# Binder contacts on a Heimdallarchaeota N-acetyltransferase

The binder covered a mixed surface on an N-acetyltransferase from a Candidatus Heimdallarchaeota archaeon: a helix rich in aromatic and aliphatic side chains, the loops flanking it, and parts of nearby strands. All structures and binding effects described here were inferred by computation, not observed.

Target sequence: MKPKIRLATAYDIDAVFEIEKLCFNKLEQFDKNFFYLFLMRRNFEIFFVATIEDEAQESKLVGFIIAYLNKIGNYEIATVNVHPDFRNQRIGLELMVELEKAIKIIIPELVKSKKIDENSQNIIIELTVHDKNDTAIALYDKLEYKRLETIPNYYQKGKNGIRMIKSLKLK

Starting binder, 67 residues: GGVDLGKWTEQELEDHIKVLIADMDKEDVEEMLAFLEEHMDKKVYNYVSPLIRRLFKEMLEEEAKRQ

Backbone model:
Amino acid sequence: MKPKIRLATAYDIDAVFEIEKLCFNKLEQFDKNFFYLFLMRRNFEIFFVATIEDEAQESKLVGFIIAYLNKIGNYEIATVNVHPDFRNQRIGLELMVELEKAIKIIIPELVKSKKIDENSQNIIIELTVHDKNDTAIALYDKLEYKRLETIPNYYQKGKNGIRMIKSLKLK
Amino acid sequence: GGVDLGKWTEQELEDHIKVLIADMDKEDVEEMLAFLEEHMDKKVYNYVSPLIRRLFKEMLEEEAKRQ
Repeated sequence: MKPKIRLATAYDIDAVFEIEKLCFNKLEQFDKNFFYLFLMRRNFEIFFVATIEDEAQESKLVGFIIAYLNKIGNYEIATVNVHPDFRNQRIGLELMVELEKAIKIIIPELVKSKKIDENSQNIIIELTVHDKNDTAIALYDKLEYKRLETIPNYYQKGKNGIRMIKSLKLK
Repeated sequence: GGVDLGKWTEQELEDHIKVLIADMDKEDVEEMLAFLEEHMDKKVYNYVSPLIRRLFKEMLEEEAKRQ
């Protein structure tokens, strides 16, 4: 089952938030209202949704990914989630691949807008993942993300984060 | 305030807004606020909109100093 990946719209946010609630406890979730901030696209935000068609030809939202350009000029993956019932179907992989393609496409605009230096050899993508989330870590390892550091108590006391990065070559 | 920010602290919300508005003009900001007003819960919008307006004003003041 191959998902279709497209840009999110405001009409997707209810379904996105339902997946967020299934994947994270309250302290780890974005509030539903703040997903709208990632739809502005004025600062190179990337907000994709993954959908599948059911038997009635109706799209079901089964995953999403959000990345934005942070203050130091790196892309930060804010979240990547797949509906629990649709895991292990390569949806997370497809979302990450589409994100990396999108970043490469927008590099000329990033340079023109002075978000990155034209002499830079690479752009950095960074993320933080639960240190116990072996499935997500394995996905990021497969995509050649490297572990940078462990951040104690990043999510809650006793729930650490692992910061991972990938350098995308600009040429 | 009285708004649940979820995983974000107030500082993280401010930092993201600053990045979001960094190259906006006034018309861009008003368009963003209209979009947020249409879609956010009213209580959240009433918390966020004064914050966005304050940060935008501060950005313009910083740009004026560089003139």

Edits always refer to the binder. Each trial was compared with the reference, the best design up to that point.

## The N-terminal loop and the later helices

Trial 1, Lys7→Leu + Phe35→Trp, gave a much lower predicted affinity. Binder Lys7 had lain along target Glu28, Gln29 and Phe30, with a backbone hydrogen bond to Gln29. Leucine reached target Tyr155 but lost Gln29. In the binder's second helix, tryptophan gave up target Ala10. Either loss may have mattered.

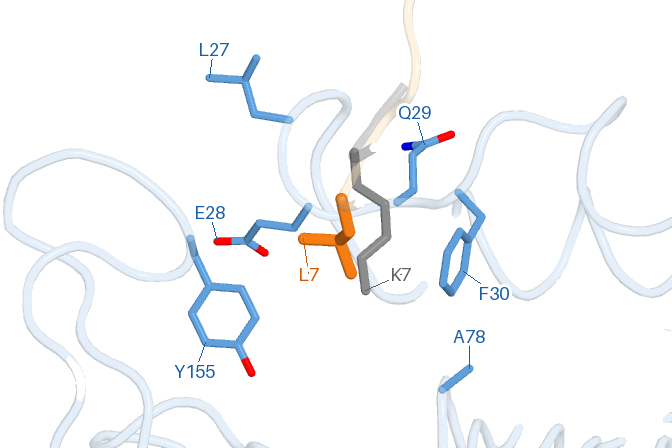
Lys7→Leu near target Glu28, Gln29, Phe30 and Tyr155, with the old side chain gray, the new one orange and target residues blue. These views use one predicted model apiece and draw its polar contacts as dashes; the text follows the consensus of the predictions, so the two can differ.

With Gly6→Asn + Asp41→Glu in trial 2, predicted affinity was essentially unchanged. Binder position 6 still only grazed the target. The longer Glu41 lost one hydrogen bond to target Asn33 but kept the one made through its backbone, suggesting that the lost bond counted for little.

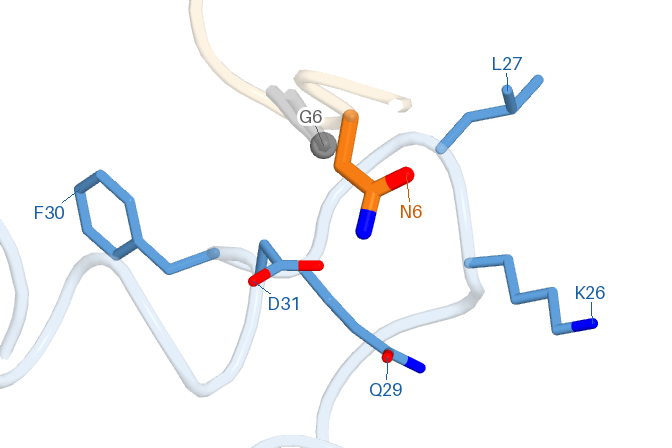
Gly6→Asn beside target Lys26, Leu27, Gln29, Phe30 and Asp31.

Predicted affinity fell sharply in trial 3, Lys7→Leu + Val44→Glu. The binder adopted a different pose, with both edited residues against target Arg42. Binder Val44, in the third helix, had rested on target Asn33 and Phe34, where a charge may have been unwelcome, though Leu7 could also have contributed.

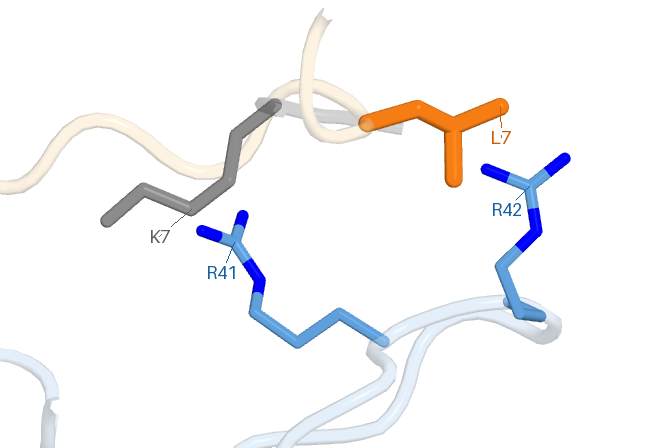
Lys7→Leu with target Arg41 and Arg42, the old binder laid onto the new pose.

## The first helix and its flanking loops

Trial 4 combined Val19→Gln + Asp28→Pro + Met32→Phe, and predicted affinity was lower. Binder Gln19 touched target Asn70 but lost valine's backbone hydrogen bond to target Asn43. Proline, uncharged and poorly suited to most helical positions, removed the salt bridge to target Arg42. Binder Phe32 added contact with target Leu37, apparently too little to compensate.

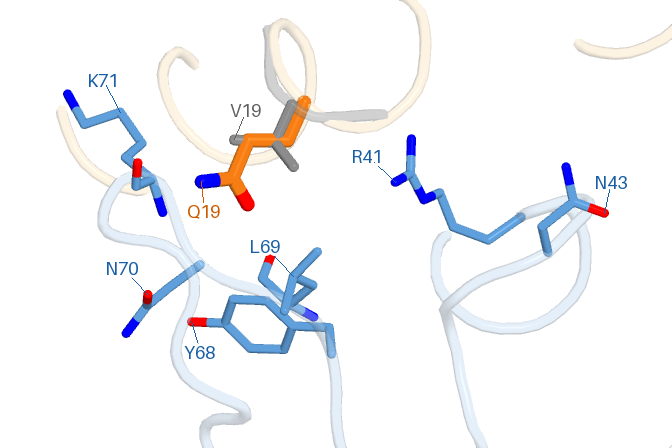
Val19→Gln near target Asn43, Tyr68, Asn70 and Lys71.

Asp4→Phe + Lys7→Arg + His16→Phe raised predicted affinity in trial 5 and became the reference. Binder Arg7 formed a salt bridge with target Glu20, hydrogen-bonded to target Thr79 and the Glu28 backbone, and lay against target Phe24, Phe30 and Tyr155. Arginine's flat, charged tip can serve several such partners at once.

Binder Phe16 added target Leu37 to histidine's contacts with Phe38 and Tyr68, a good match for a nonpolar ring. Binder Phe4 gave up aspartate's salt bridge to target Lys26 and made only glancing contact. The gain could not be assigned to one edit.

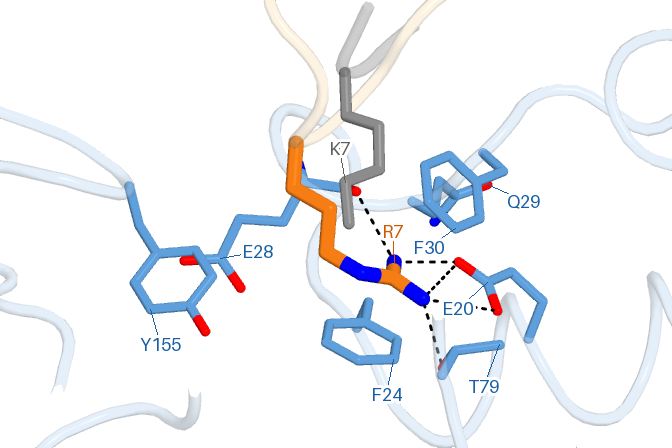
Lys7→Arg among target Glu20, Phe24, Glu28, Phe30, Thr79 and Tyr155.

Trial 6, Lys18→Glu + Met24→Tyr, also gave higher predicted affinity, and both edits were carried forward. Binder Lys18 had lacked a steady partner, whereas glutamate formed a salt bridge with target Lys71, plausibly turning a repulsion into an attraction. Binder Tyr24 lay against target Arg42 as methionine had, now offering a ring to the positive charge.

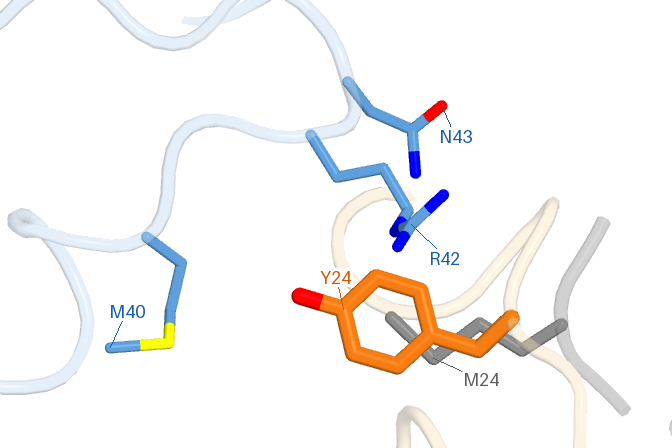
Met24→Tyr beside target Met40, Arg42 and Asn43.

For Gly6→His + Tyr24→Leu + Val44→Met, trial 7, predicted affinity dropped. Binder His6 remained peripheral, Leu24 still met target Arg42, and Met44 kept target Asn33 and Phe34. Binder Arg7 moved its backbone pairing from target Glu28 to Gln29. These modest changes did not clearly explain the result.

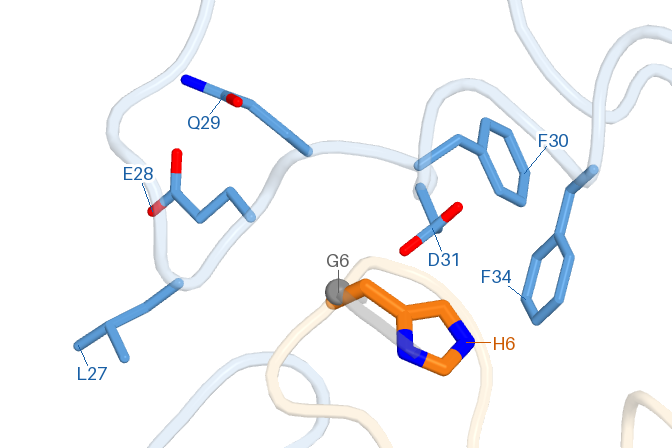
Gly6→His near target Leu27, Gln29, Phe30 and Asp31.

## The target's aromatic helix and its margins

Predicted affinity rose with Leu5→Tyr + Val44→Ala in trial 8, which became the reference. Tyrosine kept leucine's contact with target Phe34, while alanine withdrew from that ring and touched only target Asn33. Binder Phe4 settled against both residues and gained a backbone hydrogen bond to target Asp31. The smaller side chain at binder position 44 may have made room for it.

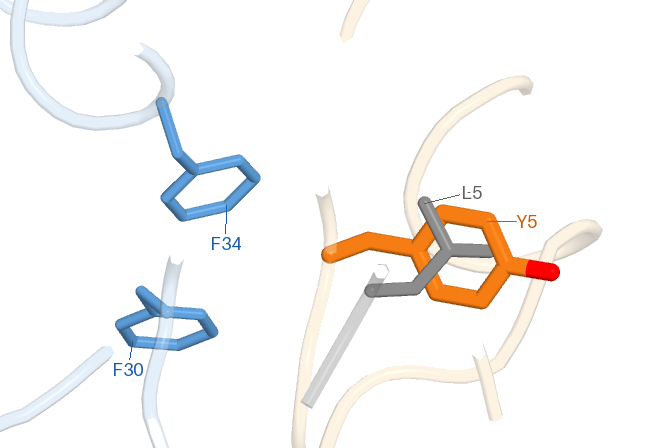
Leu5→Tyr beside target Phe30 and Phe34.

Trial 9, Tyr5→Leu + His39→Phe, lowered predicted affinity. The restored leucine only brushed target Phe34, while binder Phe39 added target Tyr11 to histidine's contacts with Ala10 and Tyr36. This hinted that tyrosine helped at binder position 5, although the second edit left that uncertain.

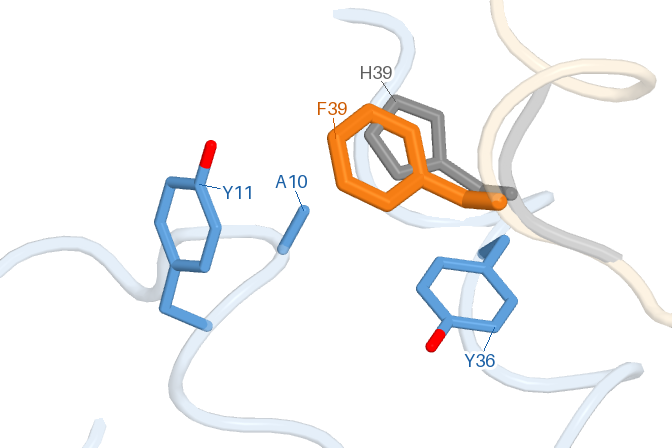
His39→Phe with target Ala10, Tyr11 and Tyr36.

In trial 10, Gly6→Tyr + Leu20→Thr left predicted affinity below the reference. Binder Tyr6 reached target Phe34, but neighbouring Arg7 lost its backbone pairing and packing with target Glu28. Binder Thr20 traded leucine's nonpolar contact with target Met40 for a hydrogen bond to target Glu45. A disturbed loop or the lost packing could have been responsible.

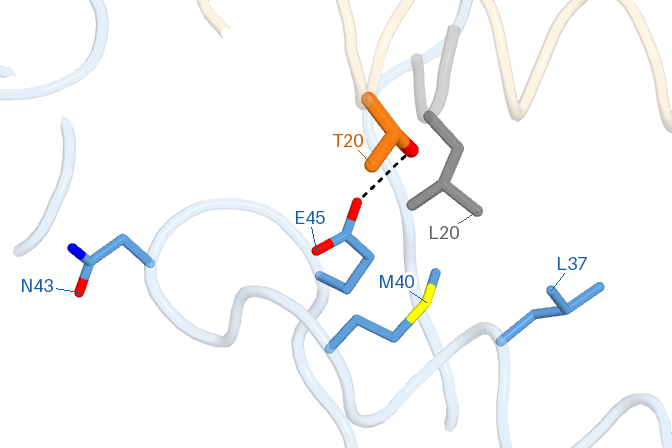
Leu20→Thr near target Leu37, Met40, Asn43 and Glu45.

Phe4→Leu + Glu12→Gln made no appreciable difference to predicted affinity in trial 11. Leucine no longer reached target Leu37 but preserved the contacts with target Asn33 and Phe34 and the backbone bond to Asp31. In the binder's first helix, Gln12 kept the hydrogen bond to target Tyr154, which apparently needed no charge.

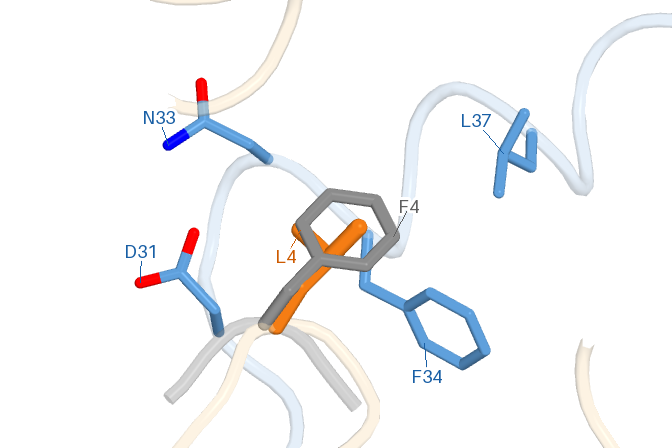
Phe4→Leu with target Asp31, Asn33, Phe34 and Leu37.

## The target's Glu20 pocket and Phe38 patch

A large fall in predicted affinity followed Arg7→Asn + Leu36→Tyr in trial 12. Short, neutral asparagine lost the salt bridge to target Glu20 and all of arginine's hydrogen bonds. Binder Phe4 also lost its backbone bond to target Asp31. In the second helix, the new tyrosine kept target Leu37 but lost target Tyr36, so both sites had given something up.

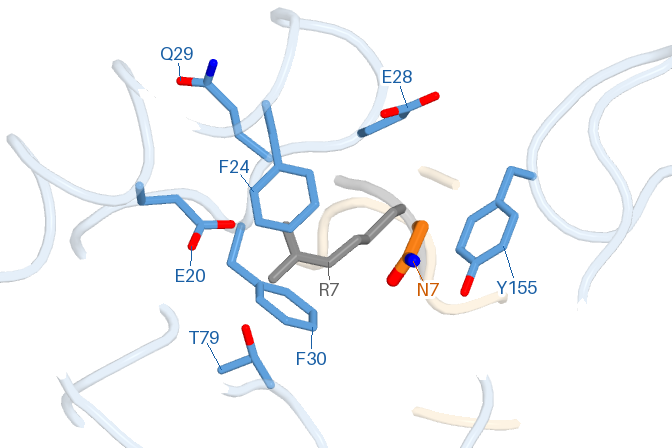
Arg7→Asn among target Glu20, Phe24, Glu28, Phe30, Thr79 and Tyr155.

Predicted affinity held about level in trial 13, Phe16→Trp + Leu20→Tyr. Tryptophan met the same target residues as phenylalanine: Leu37, Phe38, Glu45 and Tyr68. Binder Tyr20 kept target Met40, spread to Arg42, Asn43 and Glu45, and hydrogen-bonded to the Arg42 backbone. The larger rings fitted, but their extra contacts brought no net benefit.

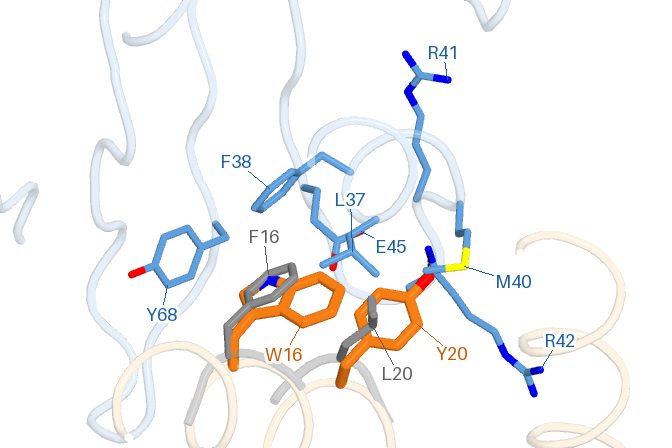
Phe16→Trp + Leu20→Tyr near target Leu37, Phe38, Met40, Arg42, Glu45 and Tyr68.

Trial 14, Arg7→Ser + Ile21→Thr + Ala22→Trp, reduced predicted affinity. Serine touched only target Tyr155, abandoning arginine's polar network, which was the likeliest cost. Binder position 21 had no steady target contact before or after, while Trp22 turned alanine's faint contact with target Lys115 into a firmer one.

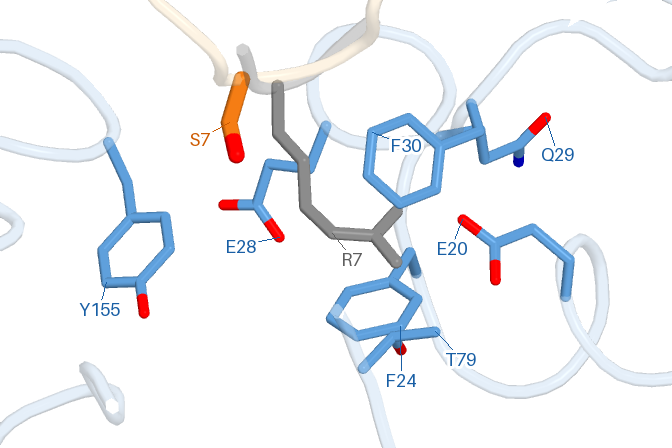
Arg7→Ser with target Glu20, Phe24, Glu28, Phe30, Thr79 and Tyr155.

With Val3→Arg + Phe4→Lys + Trp8→Met, trial 15 had far lower predicted affinity. Binder position 3 stayed marginal, and Lys4 lost every steady contact that phenylalanine had made. Binder Trp8 had spanned target Phe30, Phe34, Phe38 and Tyr68, but the narrower methionine kept only Phe34 and Tyr68, probably leaving this aromatic cluster underfilled.

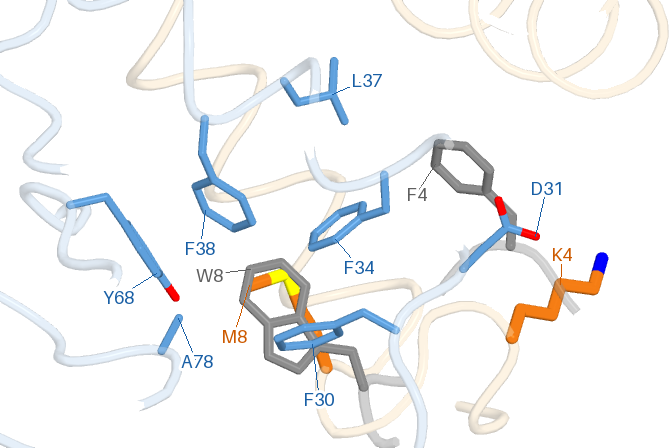
Trp8→Met and Phe4→Lys near target Phe30, Asp31, Phe34, Leu37, Phe38 and Tyr68.

Phe4→Asp + Phe16→Tyr gave lower predicted affinity in trial 16. Binder Tyr16 kept phenylalanine's contacts and added hydrogen bonds to target Glu45 and the Leu37 backbone. Binder Asp4, however, lost its packing and its backbone bond to target Asp31, whose like charge may have repelled it. Binder Arg7 also lost its bond to target Thr79, and Trp8 left target Phe34.

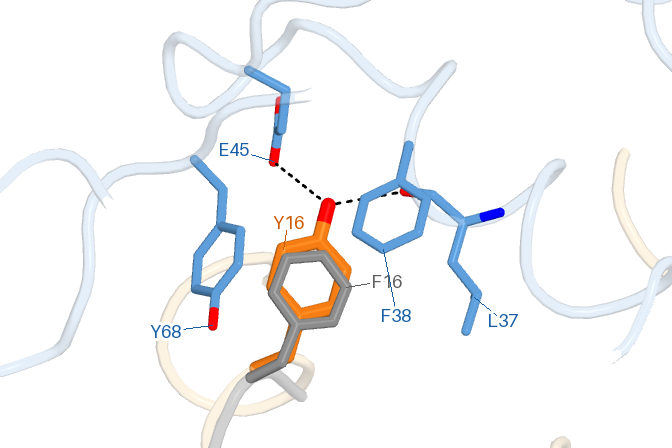
Phe16→Tyr with target Leu37, Phe38, Glu45 and Tyr68.

## The interface as a whole

The best design was the reference from trial 8, carrying Asp4→Phe + Leu5→Tyr + Lys7→Arg + His16→Phe + Lys18→Glu + Met24→Tyr + Val44→Ala. Its predicted affinity was far higher than the starting binder's, and its interface was modelled with confidence.

Final binder: GGVFYGRWTEQELEDFIEVLIADYDKEDVEEMLAFLEEHMDKKAYNYVSPLIRRLFKEMLEEEAKRQ

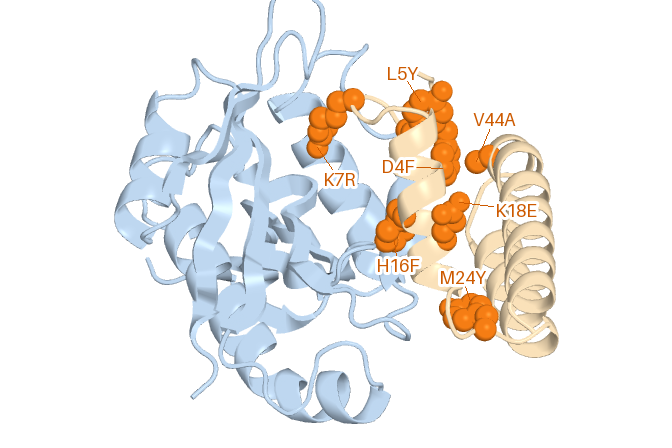
The final complex, target pale blue and binder pale orange, with side chains that differ from the start as orange spheres.

Although no edit was tested alone, the predictions favored a firmly seated N-terminal binder loop. That meant arginine at position 7, reaching target Glu20 and Thr79, and tryptophan at 8, filling the aromatic cluster. Around target Phe34, they favored phenylalanine or leucine at binder position 4, tyrosine at 5 and a small residue at 44.

Further along the binder, they favored phenylalanine or tryptophan at 16 over target Phe38, and leucine or tyrosine at 20 against target Met40. Acidic residues at binder positions 15 and 18 complemented target Lys71, while binder Tyr24 and Asp28 met target Arg42.

The predictions argued against shorter side chains at binder positions 7 and 8, charge at 4 or 44, rings at 6 and proline at 28. Added contacts did not pay in the models when established ones were lost alongside them.